The starting design was a nanobody against a deoR-type helix-turn-helix protein from the DPANN archaea. The structures and binding effects described here came from computation, not measurement. Residues are numbered sequentially along each chain, not by an antibody scheme.

Target: MEYEEKLNERQQIALNYLSKHKKIKREEYAKMFKCSTKTAFNDLNDLVKKGVLNRMGKTGRYTYYTLKFNVQSNVQSNVQ

Starting nanobody: QVQLQESGGGLEQPGGSLRLSCATSGVLFVVLRMGWYRQAPGKQRELVATFYLGGRTDYADFVEGRFTISRDNAKNTVYLQMNGLRPEDTAVYYCHALVFNILSPRDADYWGQGTQVTVSS

Computed backbone of the complex, before any changes:
Amino acid sequence: MEYEEKLNERQQIALNYLSKHKKIKREEYAKMFKCSTKTAFNDLNDLVKKGVLNRMGKTGRYTYYTLKFNVQSNVQSNVQ
Amino acid sequence: QVQLQESGGGLEQPGGSLRLSCATSGVLFVVLRMGWYRQAPGKQRELVATFYLGGRTDYADFVEGRFTISRDNAKNTVYLQMNGLRPEDTAVYYCHALVFNILSPRDADYWGQGTQVTVSS
């Protein structure tokens, strides 16, 4: 019974943070919410799987996340 | 502020096909679910199909496998492919979205203006 998929409170706050700060690392997420790095990984990669975040950089300590979806009205037809 | 724009309705013969589109526009929101409702004259609006955040889909029983909802990940657009059209499918089809606003953390419902689908012999 997963037809009501939702964002948890950590994820909602993280999205607000990303609207202001552009990127976040797993370790920063874990510190922000005082959660394990495993929880941070699961939360962030759930958002990647759902198409909300991009996962960027190489694996390991260079991995970071950015907002994928900025929906804007496009005034130029050739912007992709 | 989020806006929904439907397109793709029209007149078709029984057994024919139509593809409805619903594009979302706005800034800093996440679509939690999106779907299609329909309303025939004198009837209540009824759910046709839903696409959830994460990709799961649900359909009303009357769809009977004839319609498919899908999403274009590159554009915030949801489609309803309607095959095997019947006269009973004649209705105004409305796009609906439940969204999360990133800056003012709140869920909100949005509706399109509707697109007419008419199936006649």

In CDR3, F100 lay against the target's L7, Q12 and L15, with I102 alongside on L15. CDR2 covered the target's Y3, E4 and K50, while CDR1 reached its L7, V52 and Q72. Each trial edited the parent, meaning the best design up to that point.

## Trial 1: V30G, F100Y

V30 rested on the target's V52, and F100 on its L7, Q12 and L15. With V30G and F100Y, the binder was expected to bind far less tightly. No reliable pose emerged. Glycine removes a hydrophobic side chain and tyrosine brings a hydroxyl toward leucines, so either could have been costly.

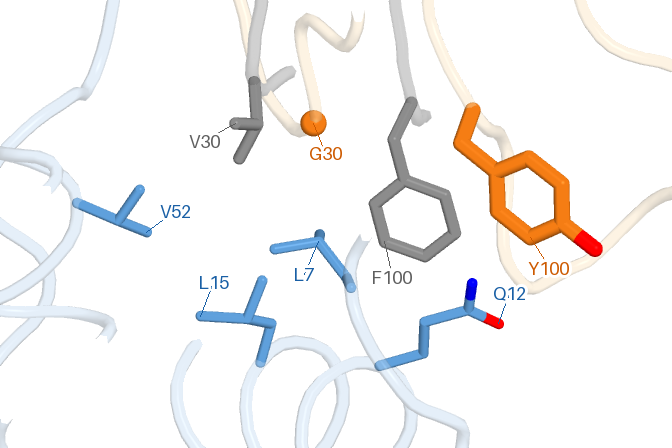
V30G and F100Y laid onto the parent's pose, with old side chains gray, new ones orange, and target L7, Q12, L15 and V52 blue. In every panel, a dashed line is a polar contact in that particular model; some don't hold up in repeat predictions, and the text doesn't count them.

## Trial 2: P105L

P105, in CDR3, had no lasting contact with the target. The predicted effect of P105L was an increase in binding. Leucine settled against the target's Q12 and N16, probably extending the packed surface along that helix. This variant became the parent.

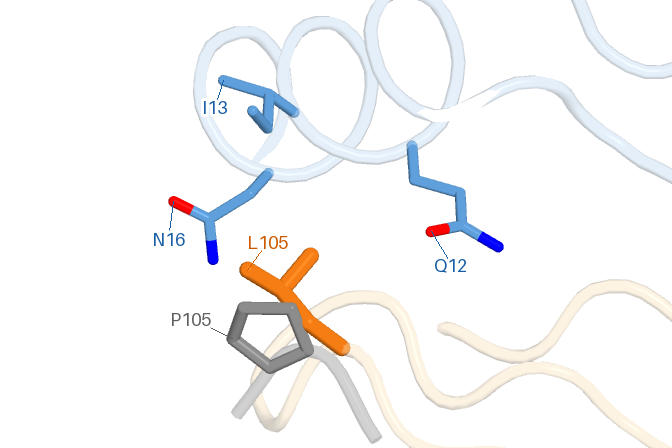
P105L with target Q12, I13 and N16.

## Trial 3: G26L, L28I, L53R

G26 grazed the target's S73 and V75, L28 brushed its S19, L67 and Q72, and L53 lay on its L7 and K50. With G26L, L28I and L53R, the binder fell far below the parent in predicted binding. Its placement became uncertain. Arginine beside the target's positive K50 was one plausible cause.

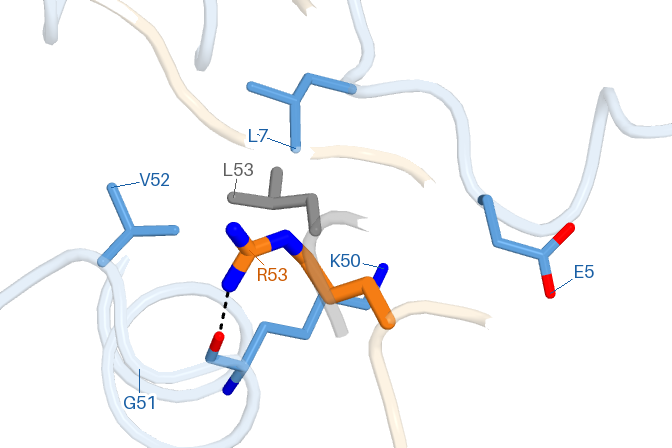
L53R with target E5, L7, K50 and V52.

## Trial 4: Y52R, F100L, L105Q

Y52 lay against the target's E4 and E5, while F100 and L105 flanked its Q12. Together, Y52R, F100L and L105Q were predicted to be a large setback. The model found no dependable pose. Arginine might suit glutamates, but losing two aromatic rings and a leucine may have stripped away too much packing.

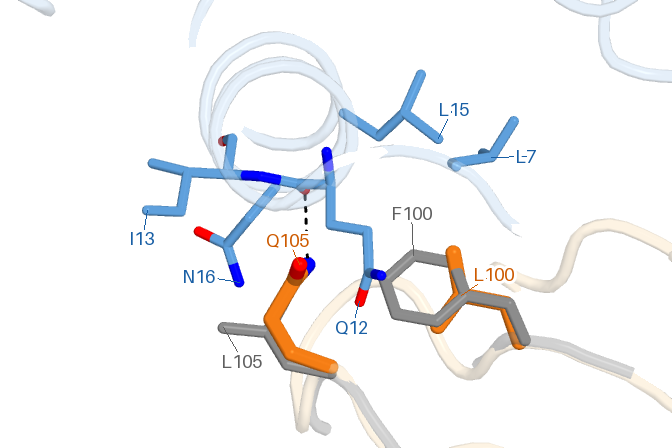
F100L and L105Q with target L7, Q12, L15 and N16.

## Trial 5: G26S, L28V, Y52D

G26 and L28 touched the target only lightly, and Y52 covered its E4 and E5. With G26S, L28V and Y52D, weaker binding was expected. The pose shifted, S26 and V28 held no steady contacts, and I102 picked up the target's S19. D52 sat close to the target's E5, suggesting repulsion between the negative charges.

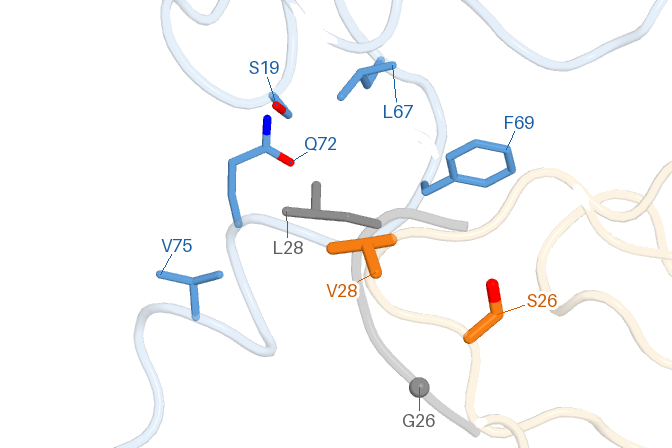
G26S and L28V with target S19, L67, Q72 and V75.

## Trial 6: V30A, F100W, L103S

V30 met the target's V52, F100 covered its L7, Q12 and L15, and L103 had a backbone hydrogen bond with its N16. For V30A, F100W and L103S, computed binding dropped steeply. No clear pose remained. Tryptophan may have been too bulky, though the two smaller replacements could also have mattered.

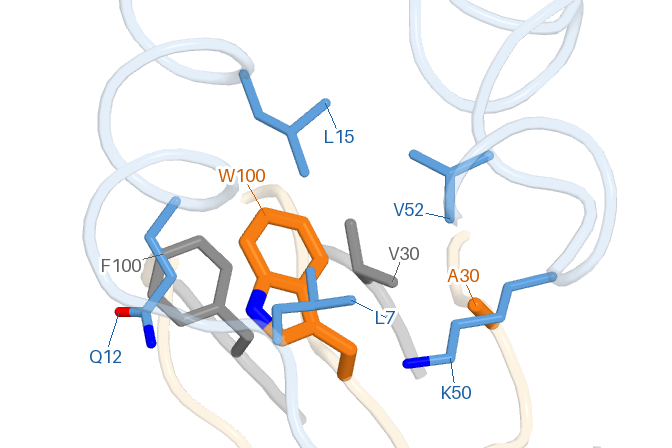
V30A and F100W with target L7, Q12, L15 and V52.

## Trial 7: L28V, R56Y, F100Y

L28 skimmed the target's S19, L67 and Q72, R56 hydrogen-bonded to the backbone of its Y3, and F100 occupied its usual patch. Carrying L28V, R56Y and F100Y, the binder was predicted to underperform the parent badly. It could not be placed reliably. F100Y, shared with trial 1, was a suspect but again had company.

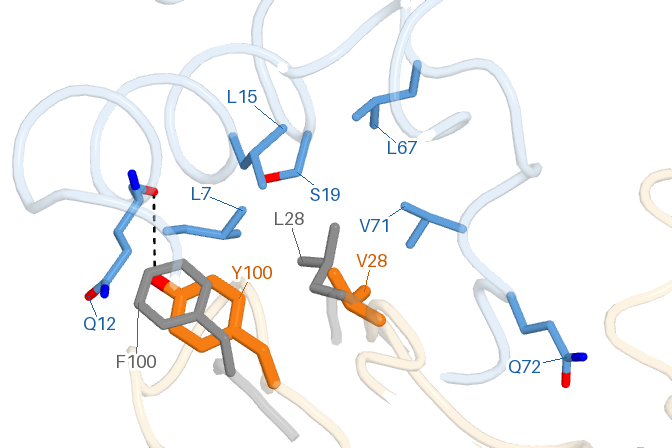
L28V and F100Y with target L7, Q12, L15, S19 and Q72.

## Trial 8: L53W, F100Y, I102S

L53 leaned on the target's L7 and K50, while F100 and I102 shared its L15. The combination of L53W, F100Y and I102S was a major setback in the model, leaving no trustworthy pose. Both CDR3 edits put hydroxyls near a hydrophobic surface, and tryptophan may have added crowding.

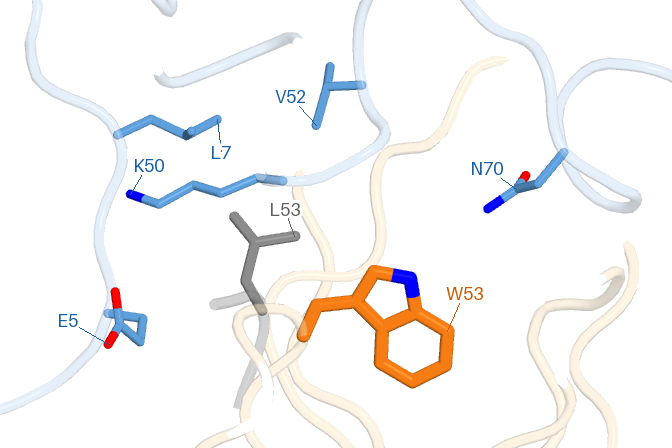
L53W laid onto the parent's pose, with target E5, L7, K50 and V52.

## Trial 9: Y52F, G54S, D58N

Y52 packed against the target's E4 and E5, G54 just reached its E5 and K50, and D58 made no stable contact. With Y52F, G54S and D58N, the binder was expected to bind more tightly. F52 kept a ring against the target's E5, and S54 hydrogen-bonded to that glutamate. N58 stayed clear, but removed a negative charge from a loop facing acidic residues. The new bond was a likely contributor, and all three edits carried forward.

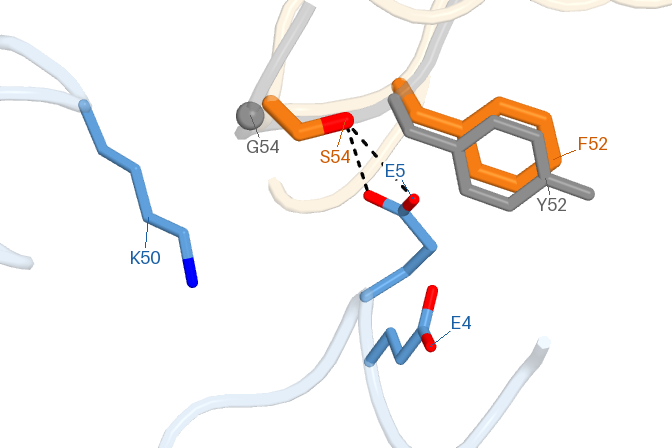
Y52F and G54S with target E4, E5 and K50.

## Trial 10: F100H

F100 still spanned the target's L7, Q12 and L15. With F100H alone, predicted binding decreased. Histidine kept the target's L7 and Q12 but lost L15. The smaller, more polar ring apparently covered this patch less well than phenylalanine.

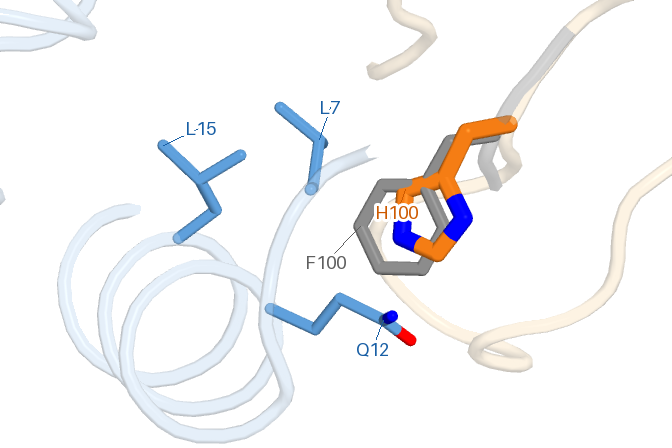
F100H with target L7, Q12 and L15.

## Trial 11: V30I, R56K, F100Y

V30 sat on the target's V52, R56 now formed a salt bridge with its E5, and F100 lay as before. V30I, R56K and F100Y put the binder far behind the parent in the predictions. Although the edits looked conservative, no convincing pose survived. Recurring trouble with F100Y suggested that its hydroxyl was hard to accommodate.

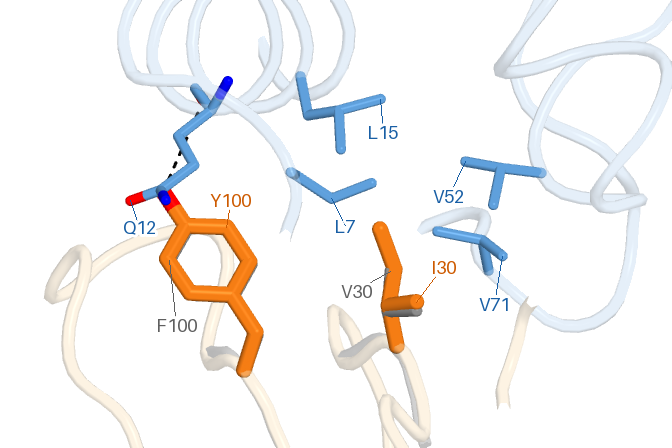
V30I and F100Y with target L7, Q12, L15 and V52.

## Trial 12: L98R, N101L

Neither L98 nor N101, both in CDR3, contacted the target consistently. L98R with N101L was a predicted improvement. R98 formed a salt bridge with the target's E4, while L101 stayed out of contact. L28 gained packing on the target's Q72, and L103 lost its bond to N16. Charge pairing plausibly helped, though it was not isolated. Both edits joined the parent.

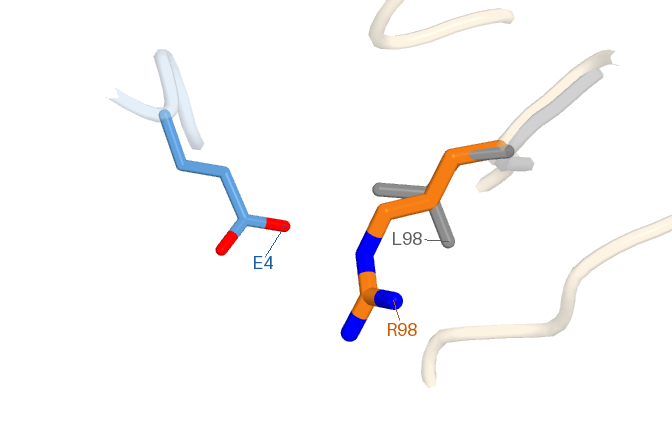
L98R with target E4.

## Trial 13: R33Y, L103P, D107F

R33 packed and formed a salt bridge with the target's E4. L103 grazed the target's N16 and S19, and D107 its Q12. With R33Y, L103P and D107F, much weaker binding was expected. The pose was unresolved. Tyrosine gave up a charge pair, and proline may have distorted CDR3.

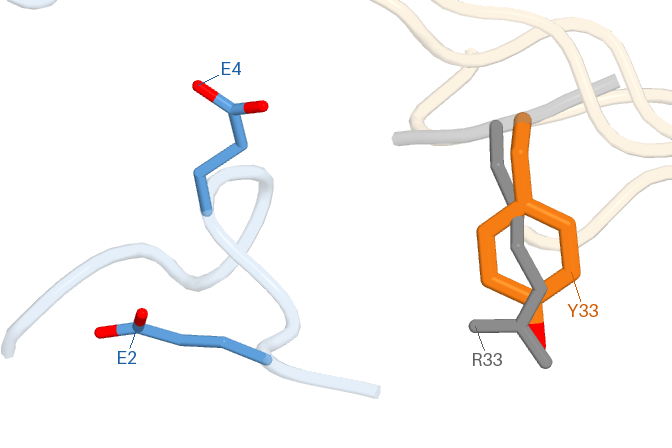
R33Y with target E2 and E4.

## Trial 14: L32V, R98Y, F100S

L32 and F100 both pressed on the target's L7, and R98 paired with its E4. For L32V, R98Y and F100S, the computed change was a large loss of binding. All three new residues made only glancing contacts. Gains elsewhere, including V30 on the target's L7 and L105 on its I13, evidently could not replace the lost packing and salt bridge.

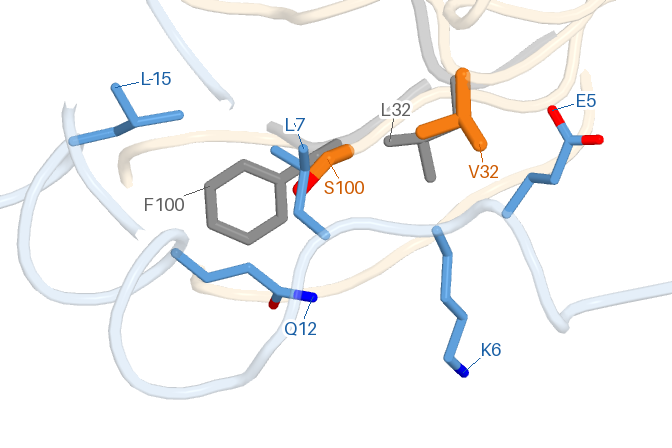
L32V and F100S with target E5, K6, L7, Q12 and L15.

## Trial 15: F52D

F52 rested against the target's E5. With F52D, the binder was predicted to fare far worse than the parent, and had no credible pose. This single edit supported the reading of trial 5: exchanging a ring for a carboxylate beside a glutamate probably both removed packing and added repulsion.

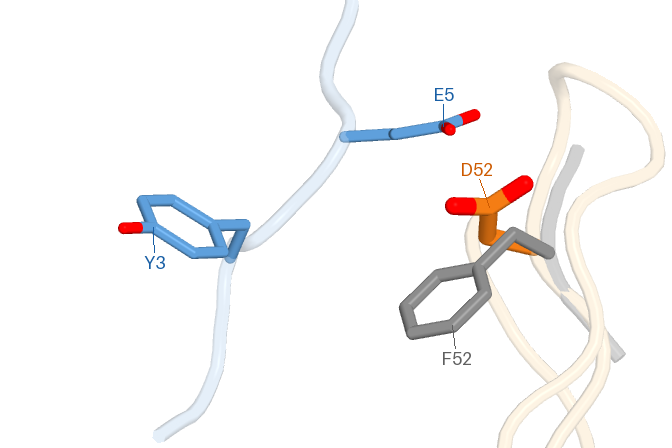
F52D laid onto the parent's pose, with target Y3 and E5.

## Trial 16: F29Y, R56K, D107H

F29 shared a backbone hydrogen bond with the target's V71, R56 bonded to the backbone of its Y3, and D107 brushed its Q12. F29Y, R56K and D107H amounted to a modelled improvement. Y29 hydrogen-bonded to the target's N74, K56 packed against its Y3, and H107 remained marginal. L103 regained its bond to the target's N16. Tyrosine's ability to pair with an amide may have helped, and R56K now seemed an unlikely culprit for trial 11. All three were kept.

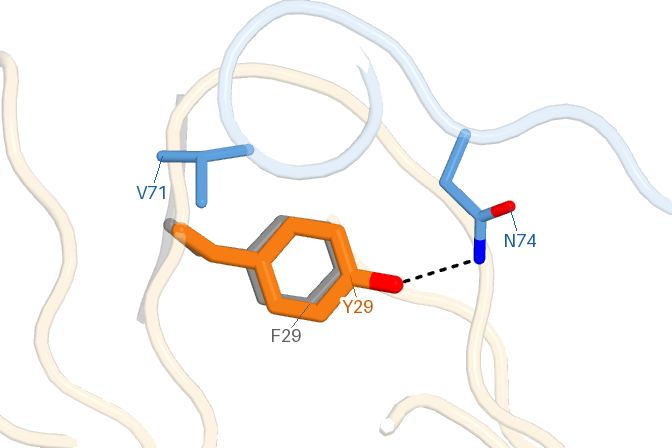
F29Y with target V71 and N74.

## Trial 17: G26R, Y29W

G26 bonded to the target's N74 backbone to backbone, and Y29 hydrogen-bonded to the same residue. With G26R and Y29W, the binder was expected to bind less tightly. R26 lay on the target's S73, W29 found no steady partner, and T24 also lost its bond to N74. Despite new contacts from L28 and N58, the larger side chains seemed to unsettle CDR1's fit along the target's tail.

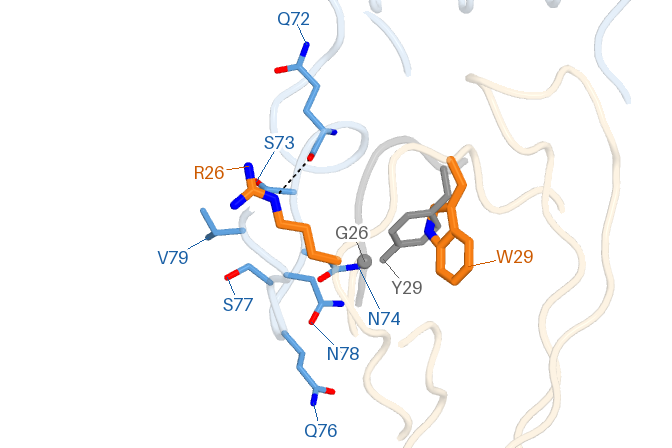
G26R and Y29W with target Q72, S73, N74 and Q76.

## Trial 18: F100L, L105R

F100 touched the target's L7, Q12 and L15, and L105 its Q12 and N16. Predicted binding declined with F100L and L105R. L100 retained only the target's Q12, R105 lay on its Q12 and I13, and CDR1 lost hydrogen bonds to its Q72 and N74. Leucine probably lacked the ring's reach, although R105 may have shared the blame.

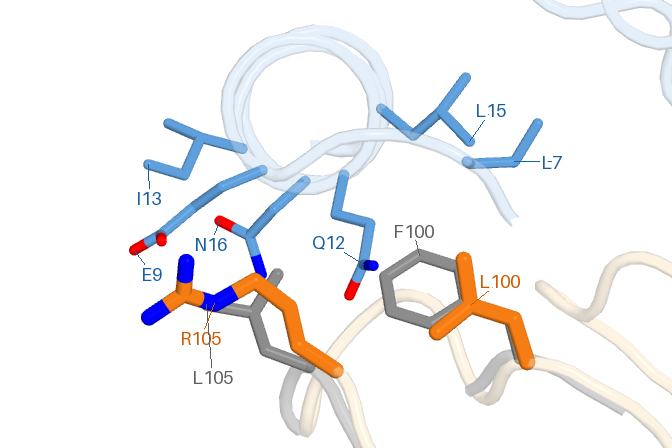
F100L and L105R with target L7, Q12, I13, L15 and N16.

## Trial 19: L53F, K56R, R98F

L53 nestled against the target's E5, K50 and V52, K56 lay on its Y3, and R98 no longer held a steady contact. With L53F, K56R and R98F, the binder trailed the parent in predicted binding. F53 met the target's L7 and K50, R56 stayed on its Y3, and F98 reached its K6. T24, S25 and V27 lost contacts with the target's tail, perhaps because the added bulk nudged the binder.

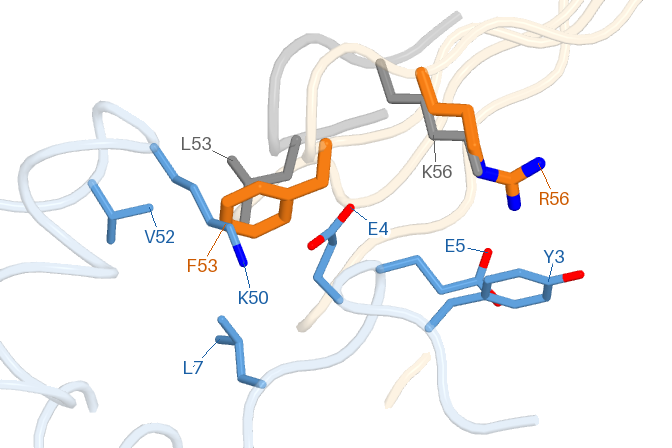
L53F and K56R with target Y3, E5, L7, K50 and V52.

## The resulting design

The best design came from trial 16 and carried F29Y, Y52F, G54S, R56K, D58N, L98R, N101L, P105L and D107H. It was predicted to bind far better than the start, with a confidently modelled interface.

Final nanobody: QVQLQESGGGLEQPGGSLRLSCATSGVLYVVLRMGWYRQAPGKQRELVATFFLSGKTNYADFVEGRFTISRDNAKNTVYLQMNGLRPEDTAVYYCHARVFLILSLRHADYWGQGTQVTVSS

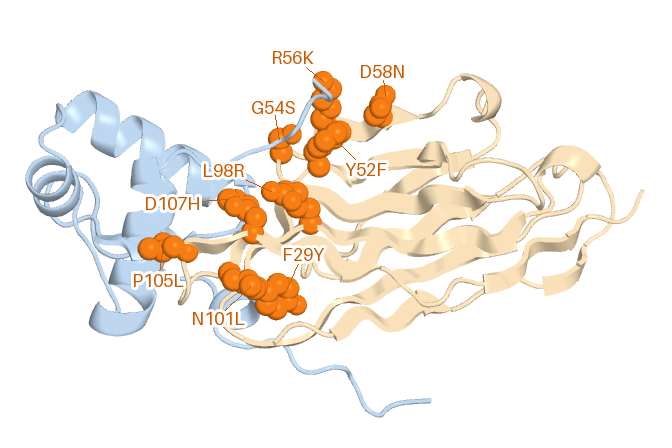
The final complex, with the target pale blue, the binder pale orange, and side chains that differ from the start as orange spheres.

The predictions favored hydrophobic cover for the target's L7 and neighboring helix. That meant phenylalanine at binder position 100, supported by L32 on the target's L7, I102 on its L15, and L105 on its Q12 and N16. Every variant replacing F100 fared worse, though only histidine was tested alone.

Near the target's Y3, E4 and E5, they favored an aromatic ring at binder position 52, a small hydrogen-bond donor at 54, and positive residues at 33, 56 and 98, although R98's salt bridge did not persist. Around the target's K50 and V52, the modest hydrophobic side chains of V30 and L53 were never bettered. Along the target's tail, from V71 to N74, they favored backbone bonds from G26 and L28 and a hydrogen-bonding tyrosine at 29.

The clearest things to avoid were aspartate at binder position 52 and a smaller, more polar side chain at 100. Combined edits also argued, less firmly, against extra bulk at 26, 53 and 100.